# Side-chain chemistry of a nanobody against a PIN domain protein

Covering a protein surface means displacing water, which favors nonpolar groups but is costly for charged and polar ones unless they find new partners. The target here, a PIN domain protein from Actinomycetes, presents all three kinds on a largely helical site.

The target sequence, which may be one domain of the protein: MTQLPLFDTSALLAFIYEEPGADHVEQHLSDGGMISAVNWSELGQKILHQNLGWANISQQLKAVGLIVQPVTEEDAEVAALLWEAGDGLSIADRLCLSMGQRLGVPIITADKAWAKFPGVTVIR

The starting nanobody: QLQLVESGGGLVQAGGSLRLSCTASGSLYYMGWFRQGPGKEREFVAVIRVGTGKTYYVDSVKGRFTISRDNAKNTLYLQMNSLKSEDTAVYYCAAYPGLSRAGAYWGKGTRVTVSS

The predicted pose of the binder on its target:
């Protein structure tokens, strides 16, 4: 009941654009959810680039229950340990994964490549 | 073509109340209210997700404003209590399918002025 899922950038983009999986994201968000500050920045950059009105979109995401979580030194250290040559994971991806491990919460993503990680739900 | 017509705006003293109405010819997944203050961008105020009935508010109005919908009349309401001078704006009714607001419909707006 108090365990909120952690979303990556791809999941929230699917929700914002009403892409396949958007209803799944909405169901997870209906009782609240989290996003790392790094994924929040990544999302904001993409919305600003598309000229969609970041101020309104961010307010609506927070209103539906999204909470931005700070990245910690522990998260950064675990993200470094997660690095593998050729796996295609960005620093933002690894920080999301490390934060999910630290908080003990499910991770929600639209990226099928994450299916191999424990505790990850792929919405597509 | 979806039509949205707002009413209920006016002049009110700080601490007072106003109820806005929006008559709609149809609906989309999100039905809600935005506002635009002098010299500011249009900002989100409140919305109902039509299928679930869930309501969402910008933090600055939580506890003071209540959005509701009369399904039989296809009418959207915004009850505004404990009004503050910063609530002064043109209030727009909106219907939109997603947060990108591609395909959104807007009313012409109704002016709310909160005086001290």
């Amino acid at each position: 009941m108090t365990q909120l899922p952690l979303f990556d950038t791809s999941a929230l983009l699917a929700f914002i654009y009403e892409e396949p999986g958007a209803d799944h994201v909405e169901q997870h968000l209906s009782d609240g959810g989290m996003i790392s500050a790094v994924n929040w920045s990544e999302l904001g950059q993409k919305i600003l680039h598309q000229n969609l009105g970041w101020a309104n979109i961010s307010q609506q995401l927070k209103a539906v229950g999204l909470i931005v979580q700070p990245v910690t030194e522990e998260d950064a250290e675990v993200a470094a340990l997660l690095w593998e040559a050729g796996d295609g994971l960005s620093i933002a991806d690894r920080l999301c994964l490390s934060m999910g491990q630290r908080l003990g919460v499910p991770i929600i993503t639209a990226d099928k490549a994450w299916a191999k990680f424990p505790g990850v739900t792929v919405i597509r | 073509q979806l039509q949205l017509v707002e009413s209920g705006g006016g002049l009110v003293q700080a601490g007072g109340s106003l109820r806005l109405s929006c008559t709609a010819s149809g609906s989309l997944y999100y039905m809600g209210w935005f506002r635009q203050g002098p010299g500011k961008e249009r900002e989100f105020v409140a919305v109902i997700r039509v299928g679930t009935g869930k309501t969402y508010y910008v933090d600055s109005v939580k506890g003071r404003f209540t959005i509701s919908r009369d399904n039989a009349k296809n009418t959207l309401y915004l009850q505004m209590n404990s009004l503050k001078s910063e609530d002064t704006a043109v209030y727009y009714c909106a219907a939109y399918p997603g947060l990108s607001r591609a395909g959104a419909y807007w009313g012409k707006g109704t002016r709310v002025t909160v005086s001290s």

Every structure and outcome below comes from computation, and no affinity is measured. Residues are numbered sequentially along each chain, without an antibody numbering scheme. All substitutions are in the binder, mostly in its three binding loops, CDR1 to CDR3. Each round modifies the best design so far and is compared with it. At first that is the starting nanobody, which has no reliably predicted position on the target.

1. What does V50→I + S100→A + R101→L do? Predicted binding is reduced. The substitutions make CDR2 and CDR3 more nonpolar, enlarging a valine and removing a hydroxyl and a positive charge. Neither version is placed reliably on the target, so no contact explains the difference.

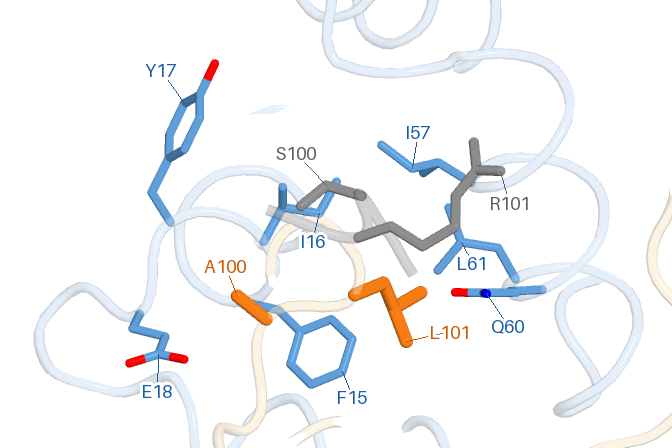
S100→A + R101→L near the target's I16, Y17 and Q60, with the old binder laid onto the new pose, old side chains in gray, new ones in orange and target residues in blue. Dashes in these pictures mark polar contacts in a single prediction; some don't hold up in repeat predictions, and the text doesn't count them.

2. How does Y30→R + Y56→W + Y96→N fare? It comes out behind in the prediction. Three tyrosines, in CDR1, just after CDR2 and in CDR3, give way to a cation, a larger ring and a small amide. The binder's placement stays uncertain, and no one substitution can be blamed.

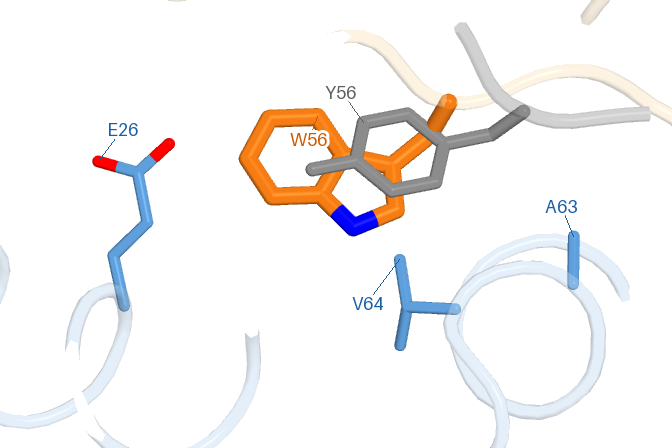
Y56→W with the target's E26, A63 and V64.

3. What about K54→R + S100→A + R101→L? This is a poorer predicted binder than the start. The CDR3 pair from round 1 now accompanies a CDR2 substitution that preserves charge. The pair is a plausible cause of both losses, but it is not tested alone, and there are no trustworthy contacts to inspect.

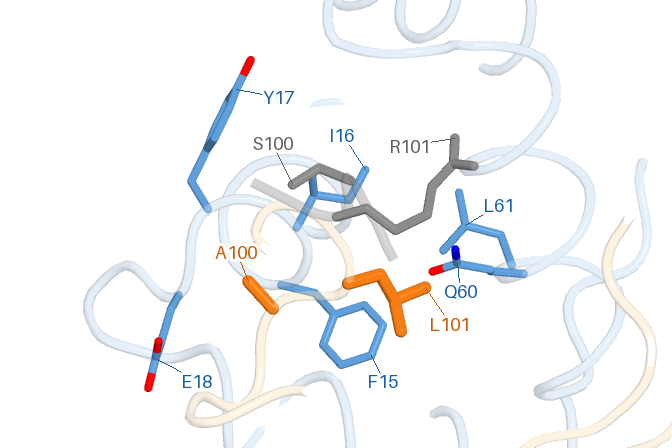
S100→A + R101→L near the target's F15, I16 and Y17, with the old binder laid onto the new pose.

4. What is the effect of S100→E alone? Predicted binding is weaker. A small, neutral CDR3 side chain becomes longer and negatively charged. An acid might be unwelcome near the target's own acids, but without a dependable structure this is conjecture.

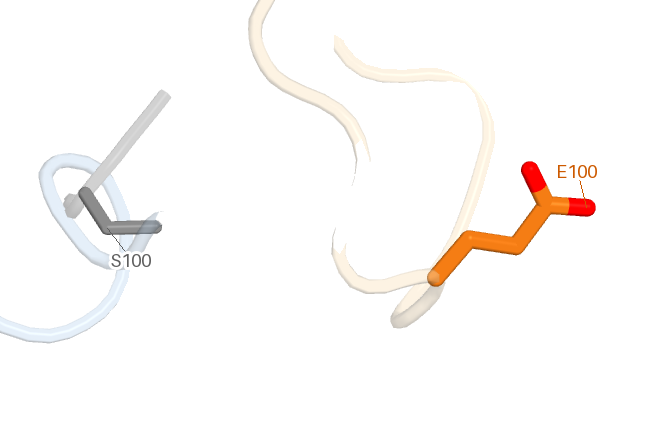
S100→E, with the old binder laid onto the new pose and no target residue near enough to draw.

5. What follows from R49→S in CDR2? The substitution is predicted to be damaging. Serine has neither the reach nor the positive charge of arginine, so either property may matter here. Both complexes are too uncertain to identify a partner on the target.

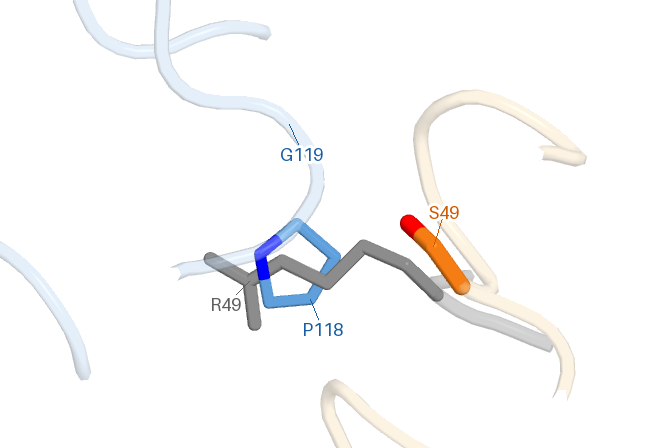
R49→S with the target's P118 and G119, the old binder laid onto the new pose.

6. How does Y30→N compare with the start? It comes out behind in the prediction. Asparagine can still form hydrogen bonds but lacks tyrosine's broad ring, which suggests that a ring is useful at this CDR1 position. No reliable contacts are available to confirm that.

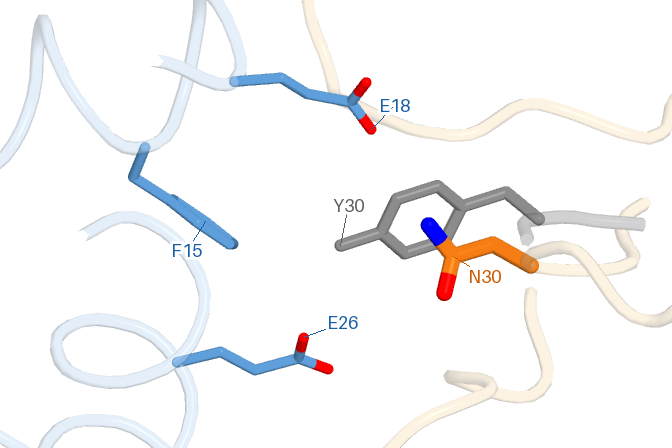
Y30→N with the target's F15, E18 and E26.

7. What happens with Y30→V + R49→V + K54→H? Predicted binding is reduced. Small branched side chains replace a ring and a cation, and a mostly neutral histidine replaces another cation. Their effects cannot be separated, and the placement remains unresolved. The start is still the best design so far.

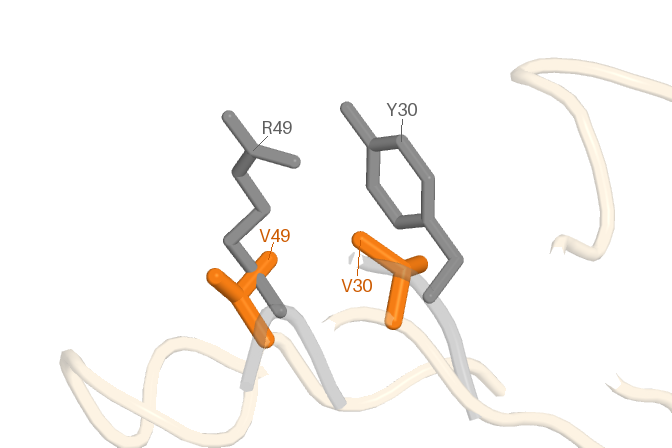
Y30→V + R49→V, with the old binder laid onto the new pose and no target residue near enough to draw.

8. What does Y29→K do in CDR1? Predicted binding is far stronger. With tyrosine the binder has no settled position, whereas with lysine it does: K29 lies against the target's E18 and forms salt bridges with both E18 and D23. A long, flexible cation probably suits these neighboring acids better than a neutral ring. The substitution is carried forward.

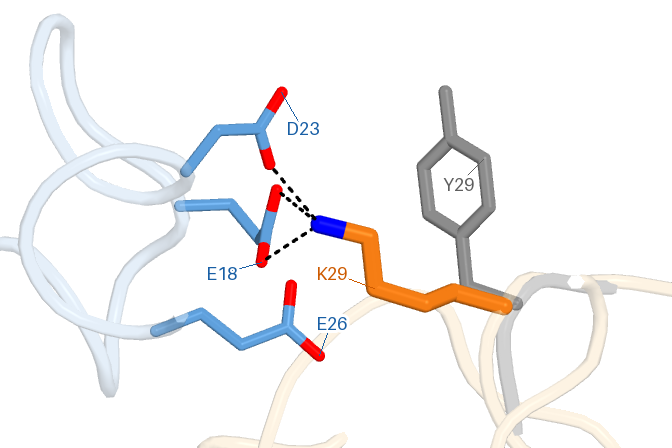
Y29→K with the target's E18, D23 and E26.

9. How does this design respond to Y56→R? It becomes a far poorer predicted binder. The binder's Y56 rests on the target's A63 and V64, and with arginine the complex can no longer be modelled with confidence. These small nonpolar side chains likely suit an aromatic face better than a charged group. Tyrosine stays.

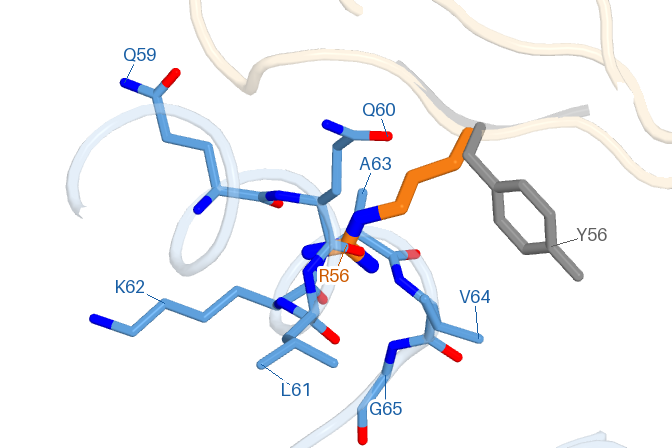
Y56→R near the target's Q60, A63 and V64, with the variant laid onto the earlier design's pose.

10. What does K54→R do by itself? Predicted binding is essentially unchanged. Lysine donates a hydrogen bond to the backbone of the target's S30. Arginine keeps that bond, adds packing against S30 and forms a salt bridge with the target's D31. The cost of shedding water may offset these additions, and the variant is not kept.

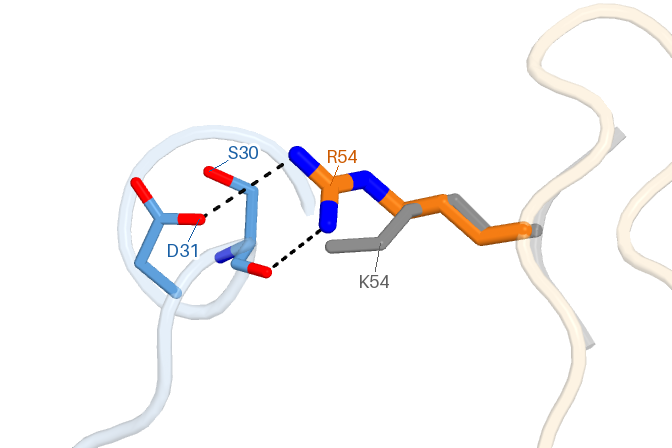
K54→R with the target's S30 and D31.

11. What comes of V50→T + K54→R + R101→G? Predicted binding is improved. Position 50 has no consistent target contact before or after. Position 54 trades its hydrogen bond to the backbone of the target's S30 for packing there and a salt bridge with the target's E26. Glycine at 101 gives up arginine's hydrogen bond to the backbone of the target's L52. Elsewhere, the binder's Y30 and R49 gain contacts with the target's E18, while its L99 and S100 lose some packing. Since K54→R alone is neutral, the benefit seems to need at least one of the others. All three are carried forward.

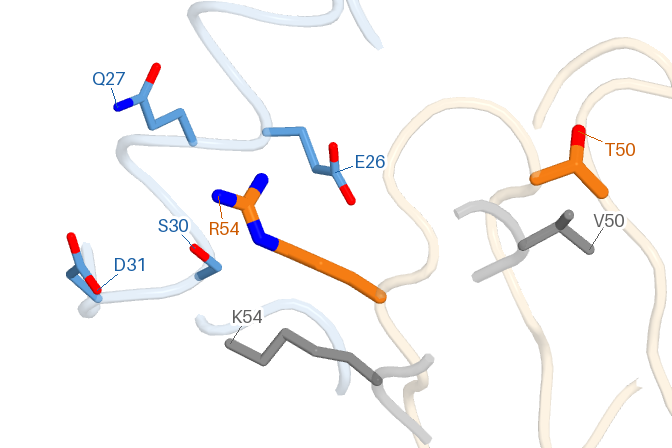
K54→R + V50→T with the target's E26, Q27, S30 and D31.

12. How does S100→M fare in CDR3? It comes out behind in the prediction. Serine sits against the target's Y17 and shares a backbone-to-backbone hydrogen bond with its I16. Methionine touches the target's I16, Y17 and I47, but the hydrogen bond disappears. The bulkier residue may shift the loop enough to break that pairing. Serine is retained.

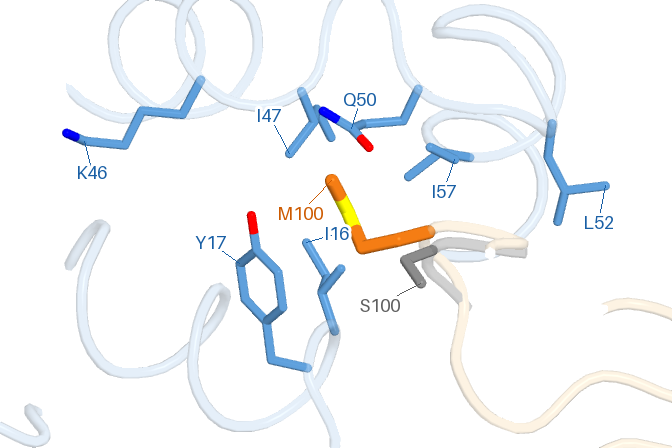
S100→M with the target's I16, Y17 and I47.

13. What is the result of K29→S? Predicted binding is weaker. Lysine's salt bridges to the target's E18 and D23 are gone, and serine only grazes E18. The binder's R49 also loses its packing against D23. Serine probably lacks the length and charge to engage these acids, and lysine stays.

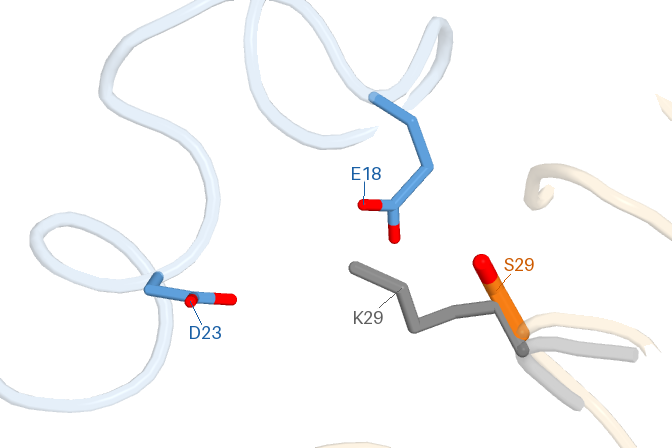
K29→S with the target's E18 and D23.

14. What does Y30→H do? It is predicted to be tolerated, with about the same standing. Tyrosine both lies against the target's E18 and hydrogen-bonds to it, while histidine keeps only the packing. Together with the asparagine result in round 6, this suggests that the ring matters more than the hydrogen bond. The design keeps tyrosine.

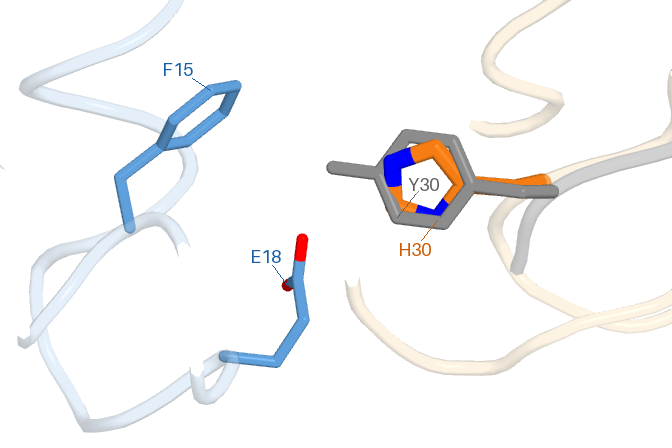
Y30→H with the target's F15 and E18.

15. What happens when Y56→F removes a hydroxyl? Predicted binding is reduced. Phenylalanine still covers the target's A63 and V64 but loses tyrosine's hydrogen bond and packing with the target's E26. The binder's Y30 and R49 also lose contacts with the target's E18. Tyrosine, which is retained, appears to serve two neighboring surfaces, offering its ring to the nonpolar one and its hydroxyl to the acid.

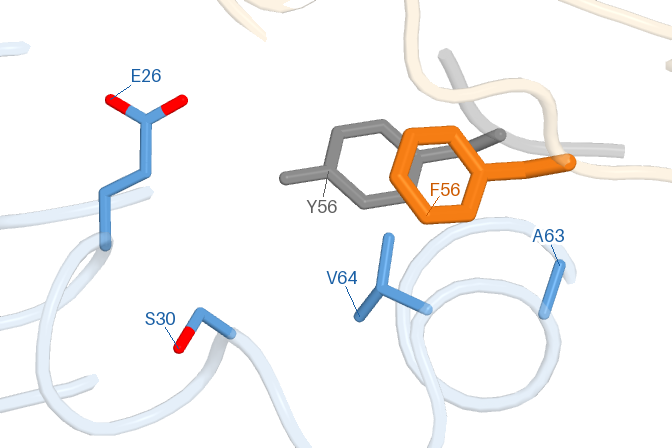
Y56→F with the target's E26, A63 and V64.

16. How does T52→A + Y56→W + G98→F compare? It is a poorer predicted binder. The binder's T52, in CDR2, and Y56 both hydrogen-bond to the target's E26, and neither replacement does. Alanine makes no lasting contact, while tryptophan stays on the target's A63 and V64 and bonds to Q60 instead. Phenylalanine at 98 presses against the target's Y17 and E18, where glycine makes little contact. Releasing E26 may outweigh the added packing, though no substitution is isolated. None is kept.

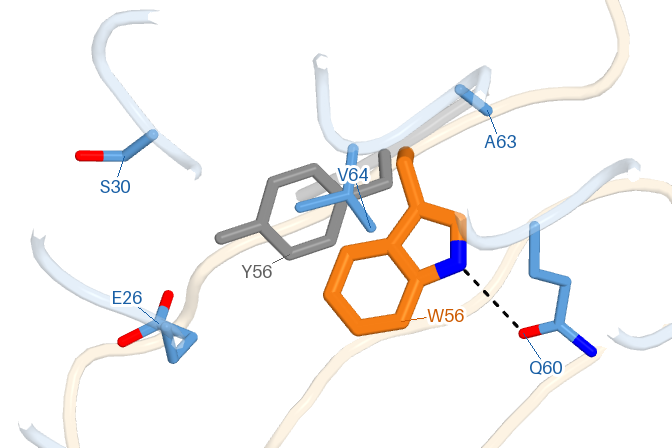
Y56→W with the target's E26, Q60, A63 and V64.

17. What about R54→S? It is predicted to be damaging. Arginine pairs with the target's E26 and leans on S30, whereas serine holds no steady contact. The binder's K29 picks up a salt bridge with E26, but both K29 and Y30 lose contacts with the target's E18. Since lysine and arginine are about equal in round 10, a long cation seems to be what counts. Arginine stays.

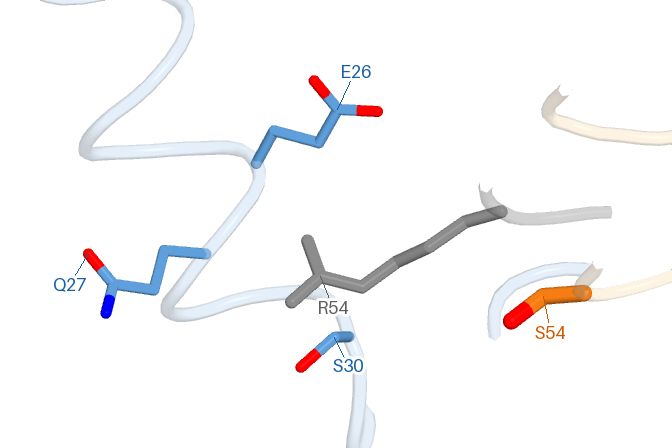
R54→S with the target's E26, Q27 and S30.

18. What does G98→S do in CDR3? It comes out ahead in the prediction and is kept. Glycine only brushes the target's I16 and E18, while serine hydrogen-bonds to the backbone of I16 and fits against Y17 and E18. This extra hold on the target's backbone may explain the gain, which comes even though the binder's K29 loses both salt bridges and its R49 loses packing against the target's D23.

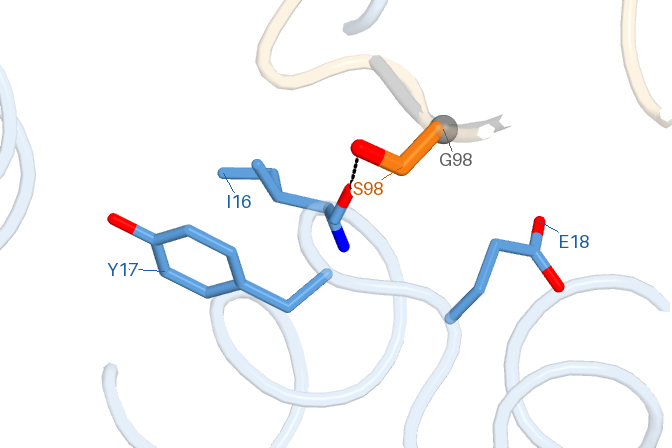
G98→S with the target's I16, Y17 and E18.

The best design overall is that of round 18, which carries Y29→K + V50→T + K54→R + G98→S + R101→G. It is a far better predicted binder than the start, and its interface is modelled with confidence.

Its sequence: QLQLVESGGGLVQAGGSLRLSCTASGSLKYMGWFRQGPGKEREFVAVIRTGTGRTYYVDSVKGRFTISRDNAKNTLYLQMNSLKSEDTAVYYCAAYPSLSGAGAYWGKGTRVTVSS

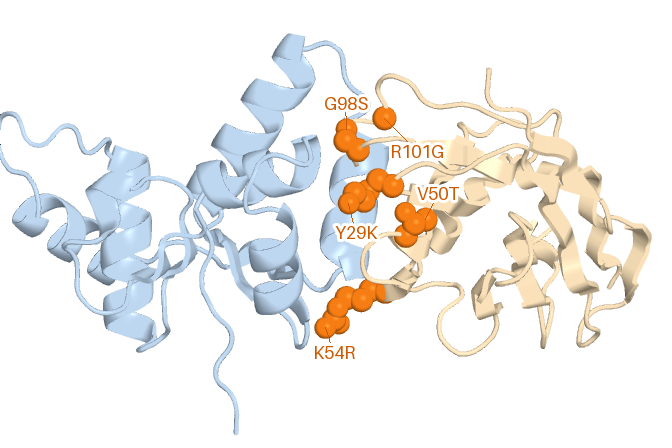
The whole final complex, with the target in pale blue, the binder in pale orange and the side chains that differ from the start as orange spheres.

Against this target, the predictions favor long cations and hydrogen-bond donors facing its acidic E18, D23 and E26. In the final model, the binder's R49 forms salt bridges with all three, and its T52 hydrogen-bonds to E26. Lysine is favored at binder position 29 and a long cation at 54, although both end up packing without salt bridges, so reach may matter alongside charge. Position 30 appears to need a ring against the target's E18, either tyrosine or histidine. Position 56 does best with tyrosine, which spans the target's E26, A63 and V64.

In CDR3, the predictions favor serine at 98 and 100, on either side of L99. All three hydrogen-bond to the backbone of the target's I16, and the leucine lies against the target's F15, I16 and Q60. The binder's F34, R42, F44, V58 and Y96 complete the interface along the target helix from N56 to A63, though none is tested alone.

The predictions disfavor shortening binder positions 29, 49 or 54 to serine, putting asparagine at 30, replacing Y56 with arginine or phenylalanine, and placing methionine or glutamate at 100. Added nonpolar bulk brings no predicted benefit in the variants where it comes at the expense of hydrogen bonds to the target's E26 or the backbone of its I16.